Design review of a nanobody against a beta/gamma crystallin domain protein

The starting design is a 125-residue nanobody that lays CDR2, CDR3 and adjoining framework against the strands of its target, a Streptomyces killer toxin-like beta/gamma crystallin domain-containing protein from Streptosporangiaceae. None of these binders has been made or tested, and all structures and binding effects are predictions.

Target sequence: MAAAALAVGAGVTVLPAAPAWAANSECTVQNFWTTCSTGNLSAVNGWIEVTTFESYIGNPLCDASEIRWKVVDATNGHVVGRGTGATNRWRISGLTNSYYGRLDNCPRMTIRIHNS

Starting nanobody: DVQLVESGGGLVQPGGSLRLSCAASGRTVSTQTTGWFRQAPGKEREFVVAINRNGITYDAVSLEGRFTISRDNAKNTVYLQINSLRPEDTAVYYCASAGDADPYFSPGERDFDYWGQGTLVTVSS

Structure prediction before any mutation:
Amino acid sequence: MAAAALAVGAGVTVLPAAPAWAANSECTVQNFWTTCSTGNLSAVNGWIEVTTFESYIGNPLCDASEIRWKVVDATNGHVVGRGTGATNRWRISGLTNSYYGRLDNCPRMTIRIHNS
Amino acid sequence: DVQLVESGGGLVQPGGSLRLSCAASGRTVSTQTTGWFRQAPGKEREFVVAINRNGITYDAVSLEGRFTISRDNAKNTVYLQINSLRPEDTAVYYCASAGDADPYFSPGERDFDYWGQGTLVTVSS
């Protein structure tokens, strides 16, 4: 929740609280669904890191190699990274905006993004 | 014809630094994604770092930021700066170019369709 922070004293104005900046955001594609998107994260340090993985071993609905993932600039819709398969944690640098991760095509797979 | 020619490999001491070069022809480093991979003896080739046409870079977090990619568009050349070298960095380093001029990057090996011959980096104790 953003809160106003007012200057407290003689008639202090409280300004809205800074947006809660999560260190990461993730989503897991539900059974019988094929897509999910994370929440947005600001690239506060100039980068977003991304990991994709199988949510549990032996997924009968989809193989980890079939994951399609992307990281999208939420302010303009531009894709800044994409790939297939489960990934180790990768850093995408040179970023200035707010971003979300998205999985397509595979239930029970997870994408996690980090800004710190 | 696409050619990628790596250079700058050699023998270095642990803790040292090395800069590798990848001179490209037939591909334009300012409009295509160029990356570095490495293959240590007995291991599979692994992704190290890449840069796309927008200057966005991609690196494996497990490498702890010791590998920095840059490019010189006038020379059509991409560089890999390797710092704080460790014996486990001993490998053949390959420059690779992605076939699509698409603005997004895929970190998998199969999205890179042209490969250099490699340059050997040996880190001794």

Numbering is sequential along each chain and follows no antibody scheme. Binder Thr57, Asp59 and Val61 pair backbone to backbone with target Ser93, Arg91 and Arg89, and binder Phe105 does likewise with target Arg82. The target's Trp90 is met by the binder's Phe47, Val61, Phe105 and Pro107. Binder Ile56 rests against target Val80 and Leu95, and binder Tyr104 against target Val79. Binder Tyr58 touches the target's Ile92 and hydrogen-bonds to its Val80 backbone.

The mutant bearing T57Y and P107Y is predicted to underperform the parent sequence, meaning the best design so far. Tyr57 keeps the backbone bond to target Ser93 and also leans on it, while Tyr107 meets target Trp90 as proline does. These contacts do not explain the loss, and neither substitution is kept.

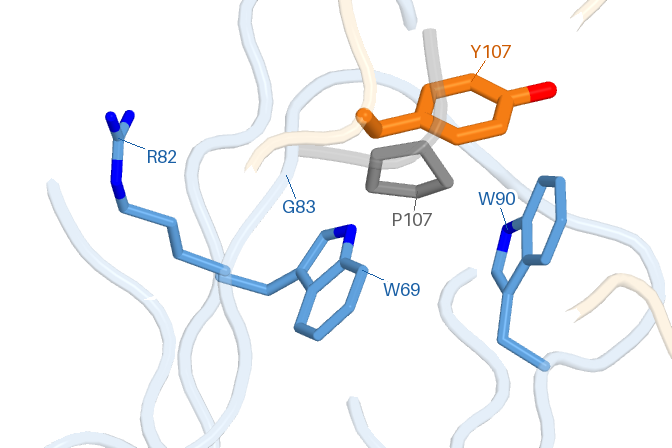
P107Y beside target Trp69, Arg82 and Trp90, with the old side chain gray, the new one orange and target residues blue. In every panel, a dashed line is a polar contact in that particular model; some don't hold up in repeat predictions, and the text doesn't count them.

Against the parent sequence, the Y58F, F105Q and S106E mutant is computed to be far worse, and it cannot be placed reliably on the target. Phe58 lacks the hydroxyl available to bond with target Val80, Gln105 removes a ring from target Trp90, and Glu106 puts a charge where serine only grazes the surface. Any of these could contribute, and all are dropped.

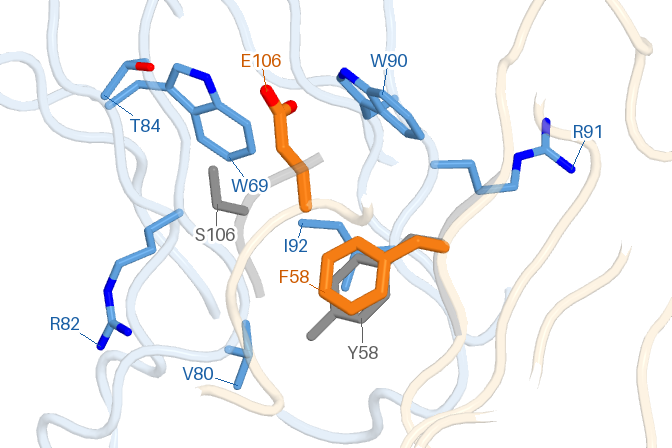
S106E and Y58F, with target Val80, Arg82, Thr84, Trp90 and Ile92.

Predicted affinity for T57N, Y58I and G108M is essentially unaltered. Asn57 preserves the backbone bond to target Ser93. Ile58 trades the bond to target Val80 for contact with target Trp90, and Met108 reaches target Gly83 and Thr84, where glycine has no steady contact. Binder Asp111 also gains a salt bridge to target Arg82. Gains and losses may cancel, and the parent sequence stands.

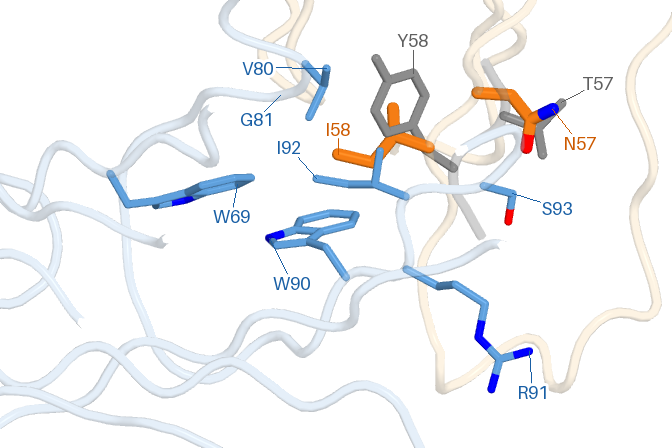
Y58I and T57N, with target Val80, Trp90, Ile92 and Ser93.

If D59P, Y104W and S106T are applied, binding is expected to fall sharply. Proline has no amide hydrogen, which plausibly explains why position 59 loses its backbone pairing with target Arg91. The nanobody sits differently, with Trp104 leaving target Val79 for Arg68 and Thr106 bonding to target Arg102 and Asp104. The mutant is discarded.

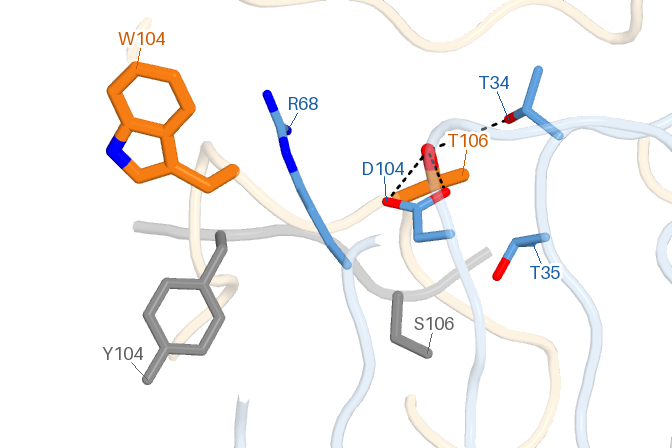
Y104W and S106T near target Arg68 and Asp104, with the old binder laid onto the new pose.

The computed result for I56V, Y58R and D59Y is much weaker binding, and no dependable bound arrangement emerges. Valine shortens the side chain lying against target Val80 and Leu95, arginine brings charge toward hydrophobic target Ile92, and tyrosine adds bulk at the pairing with target Arg91. Burying that charge may be costly, but the effects cannot be separated. None is retained.

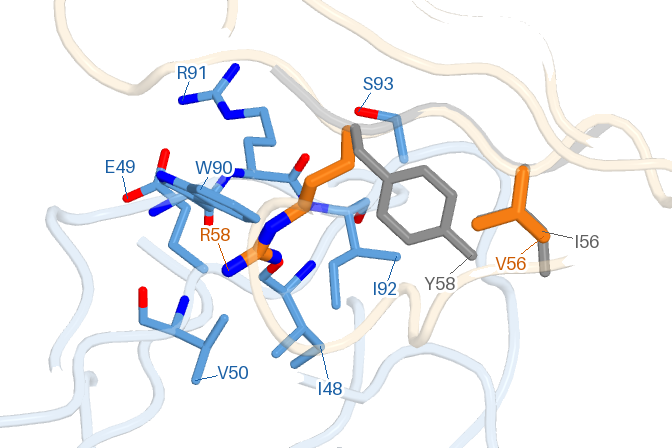
Y58R and I56V near target Trp90, Arg91 and Ile92, with the mutant laid onto the earlier design's pose.

The binder bearing Y58I and P107M is predicted to outperform the parent sequence. Ile58 gives up the bond to target Val80 and lies against target Trp90 and Ile92. Met107 keeps contact with the target's Trp90, adds its Trp69 and pairs with its Arg82 backbone, while binder Asp111 forms a salt bridge to that arginine. Y58I also appears in an earlier neutral mutant, so it cannot take sole credit. Both substitutions carry forward.

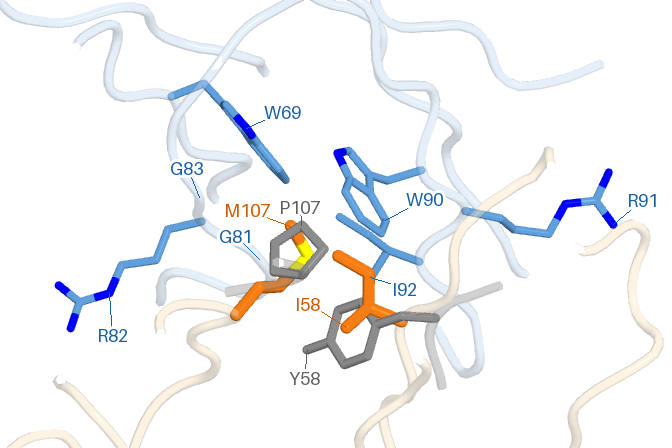
Y58I and P107M, with target Trp69, Arg82, Trp90 and Ile92.

Compared with this new parent sequence, I58M, D59A and Y104F give worse modelled binding. Met58 still touches target Trp90 and Ile92, Ala59 still pairs with target Arg91, and Phe104 stays on the target's Val79 while exchanging His78 for Arg82. Flexible methionine may fit less snugly than branched isoleucine, though the contacts show no clear cause. The set is dropped.

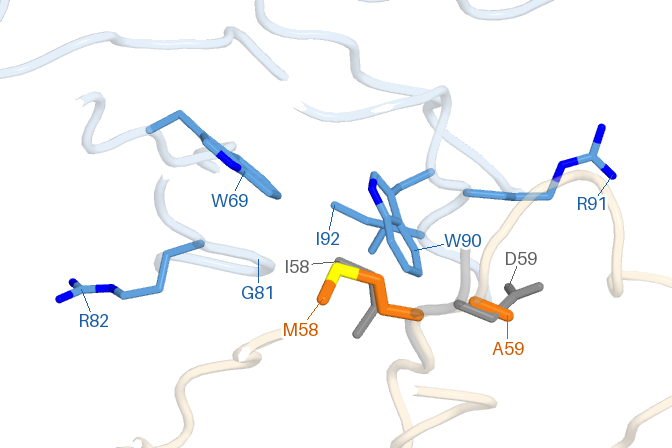
I58M and D59A, with target Trp90, Arg91 and Ile92.

For T34M, F105L and G108D, predicted affinity is about the same. Binder positions 34 and 108 make no lasting contact before or after, and Leu105 settles on target Val80, which phenylalanine only brushes in this parent. Binder Val61 and Ser106 lose contact with target Arg91 and Arg82 respectively, perhaps offsetting that gain. The parent sequence stays.

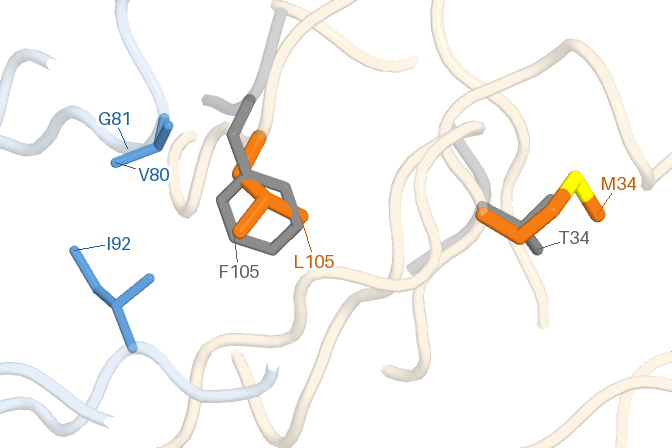
F105L and T34M, with target Val80, Gly81 and Ile92.

With D102A, F105L and M107P applied, binding is expected to go up. Ala102 forfeits a salt bridge to target Arg82, and the restored Pro107 loses its backbone bond there while still touching both target tryptophans. In exchange, Leu105 pairs with the backbone of target Val80 and Arg82, and binder Ser106 bonds to that arginine's backbone. Closer pairing of CDR3 with this strand may outweigh the losses, which include binder Ile56 leaving target Val80. This mutant becomes the parent sequence.

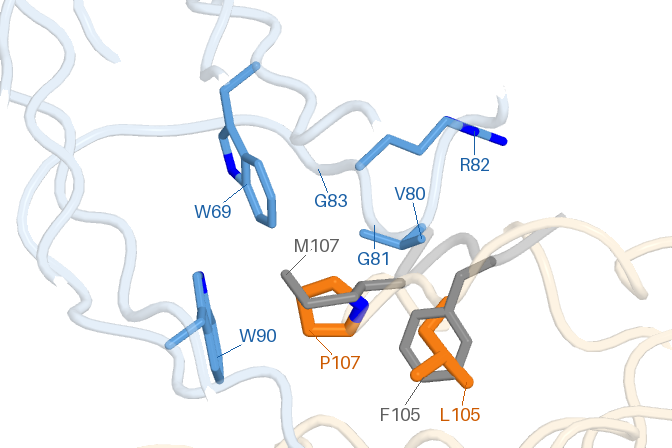
M107P and F105L, with target Trp69, Val80, Arg82 and Trp90.

The mutant carrying I58Y, P107D and D111V is predicted to fall short of the parent sequence. Tyr58 regains the bond to target Val80 but leaves target Trp90, Asp107 loses both target tryptophans, and Val111 cannot form the salt bridge to target Arg82. The binder shifts, and its Leu105 no longer pairs with target Val80. A carboxylate probably suits the aromatic patch poorly. None of the three is kept.

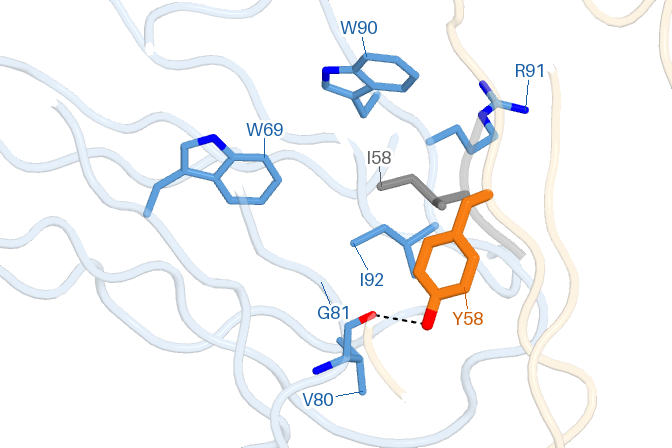
I58Y, with target Val80, Trp90 and Ile92.

Relative to the parent sequence, Y104F, L105Y and S106Y are computed to be worse. Phe104 loses tyrosine's hydrogen bond to target Arg82, Tyr105 loses the backbone pairing with target Val80, and Tyr106 leans on target Arg82 instead of bonding to its backbone. The added bulk may loosen the loop's fit along the strand, and the mutant is set aside.

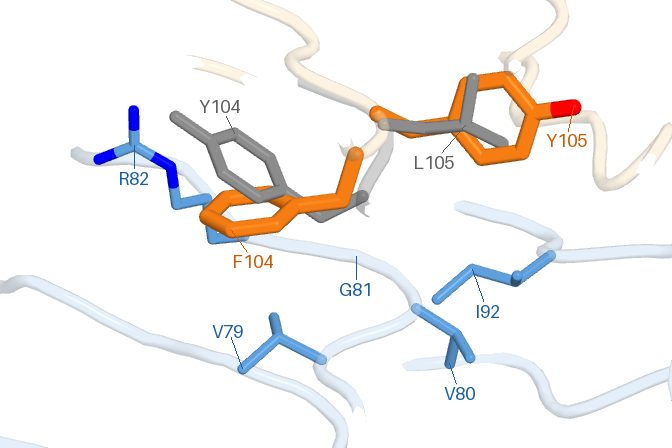
Y104F and L105Y, with target Val79, Val80 and Arg82.

Modelled affinity for I58Y, P103L and L105I is compromised. Tyr58 again favors the target's Val80 over its Trp90, and binder position 103 remains marginal. Ile105 touches target Trp90 but loses both backbone bonds, while binder Ser106 loses its bond to target Arg82 and binder Pro107 leaves target Trp69. Branching next to the backbone at 105 may distort the loop. The parent sequence is unchanged.

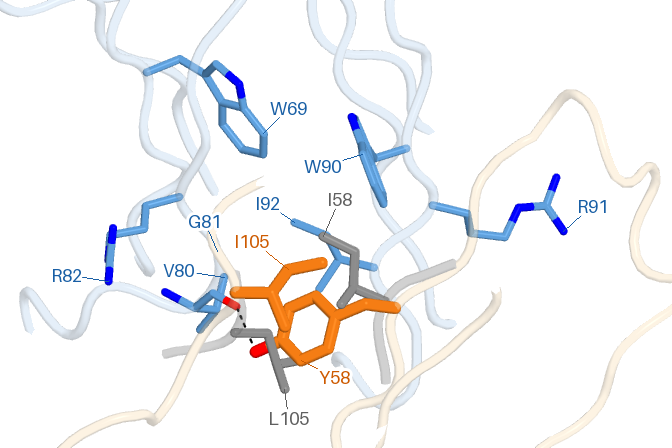
I58Y and L105I, with target Trp69, Val80, Arg82, Trp90 and Ile92.

If T57E, P103L and D111E are introduced, predicted binding stays roughly flat. Glu57 holds the backbone bond to target Ser93, as every residue tried there does, and Leu103 only skims the surface. Glu111 loses the salt bridge to target Arg82, suggesting that this pair is dispensable here. The substitutions are not adopted.

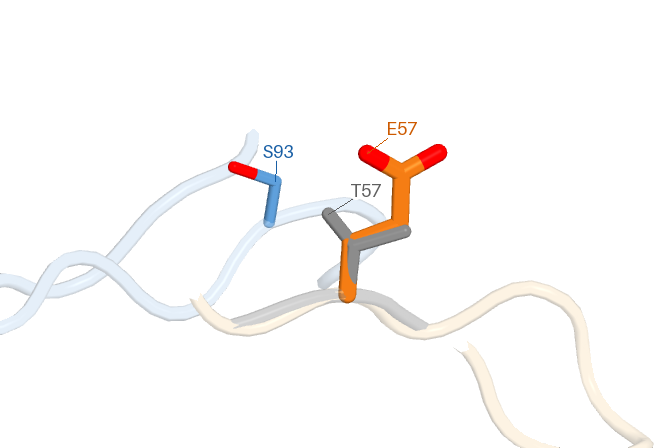
T57E beside target Ser93.

Tighter binding is computed for I56L, G108D and F112Y. Where isoleucine meets only target Leu95, Leu56 also reaches target Val80 and Gly94, apparently filling that hydrophobic corner better. Asp108 and binder Arg110 gain hydrogen bonds to target Thr84, although binder Tyr104 loses its bond to target Arg82. Position 112 has no steady contact either way. No substitution is isolated, and all three carry forward.

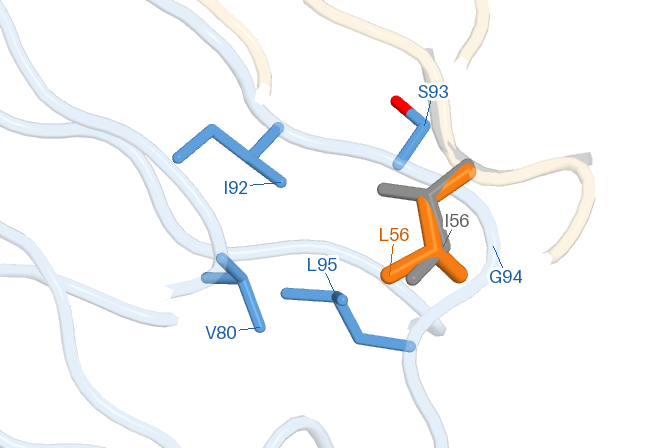
I56L, with target Val80, Gly94 and Leu95.

The binder bearing L56I, Y104W and R110K is predicted to perform much like the parent sequence. Ile56 retreats to target Leu95 alone, the larger Trp104 adds target Gly81, and Lys110 keeps the bond to target Thr84. New contacts from binder Leu105 and Asp108 may make up for the loss at 56. The parent sequence is retained.

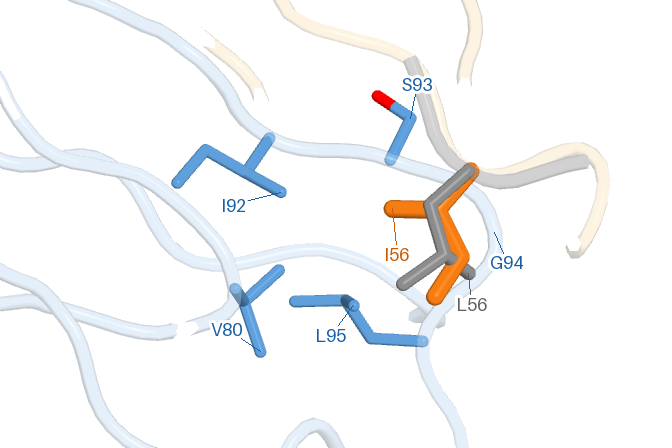
L56I, with target Val80, Gly94 and Leu95.

The best design overall carries I56L, Y58I, D102A, F105L, G108D and F112Y, with position 107 back at proline. Its interface is confidently modelled, and its predicted binding is far better than the starting design's.

Final nanobody: DVQLVESGGGLVQPGGSLRLSCAASGRTVSTQTTGWFRQAPGKEREFVVAINRNGLTIDAVSLEGRFTISRDNAKNTVYLQINSLRPEDTAVYYCASAGDAAPYLSPDERDYDYWGQGTLVTVSS

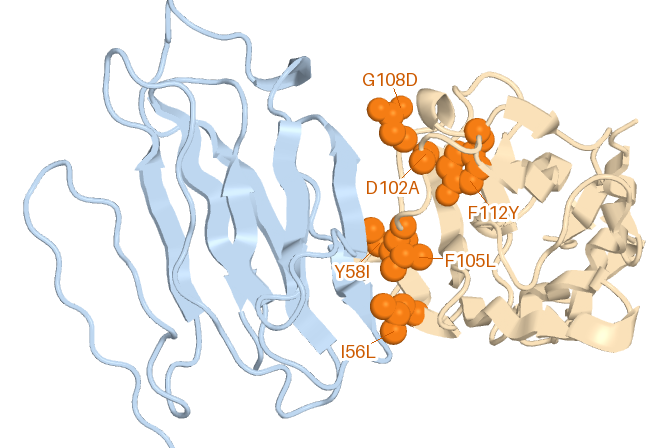
The whole final complex, with the target pale blue, the binder pale orange and side chains that differ from the start as orange spheres.

The predictions favor a binder that pairs its backbone with two stretches of this target: positions 57, 59 and 61 with target Ser93, Arg91 and Arg89, and Leu105 with target Val80 and Arg82, supported by a small polar Ser106. Between them they favor hydrophobic side chains, with Leu56 by target Val80 and Leu95, Ile58 by target Trp90 and Ile92, and binder Phe47, Ala60, Val61 and a proline or methionine at 107 around that tryptophan. An aromatic residue at 104 covers target Val79, and polar residues at 108 and 110 bond to target Thr84. Position 57 accepts several polar side chains, and salt bridges to target Arg82 appear individually expendable.

The changes to avoid, each seen only alongside other substitutions, are proline at 59, charge at 58 or 107, a return to an aromatic residue at 58, bulk at 106, and replacements at 105 that break the backbone pairing.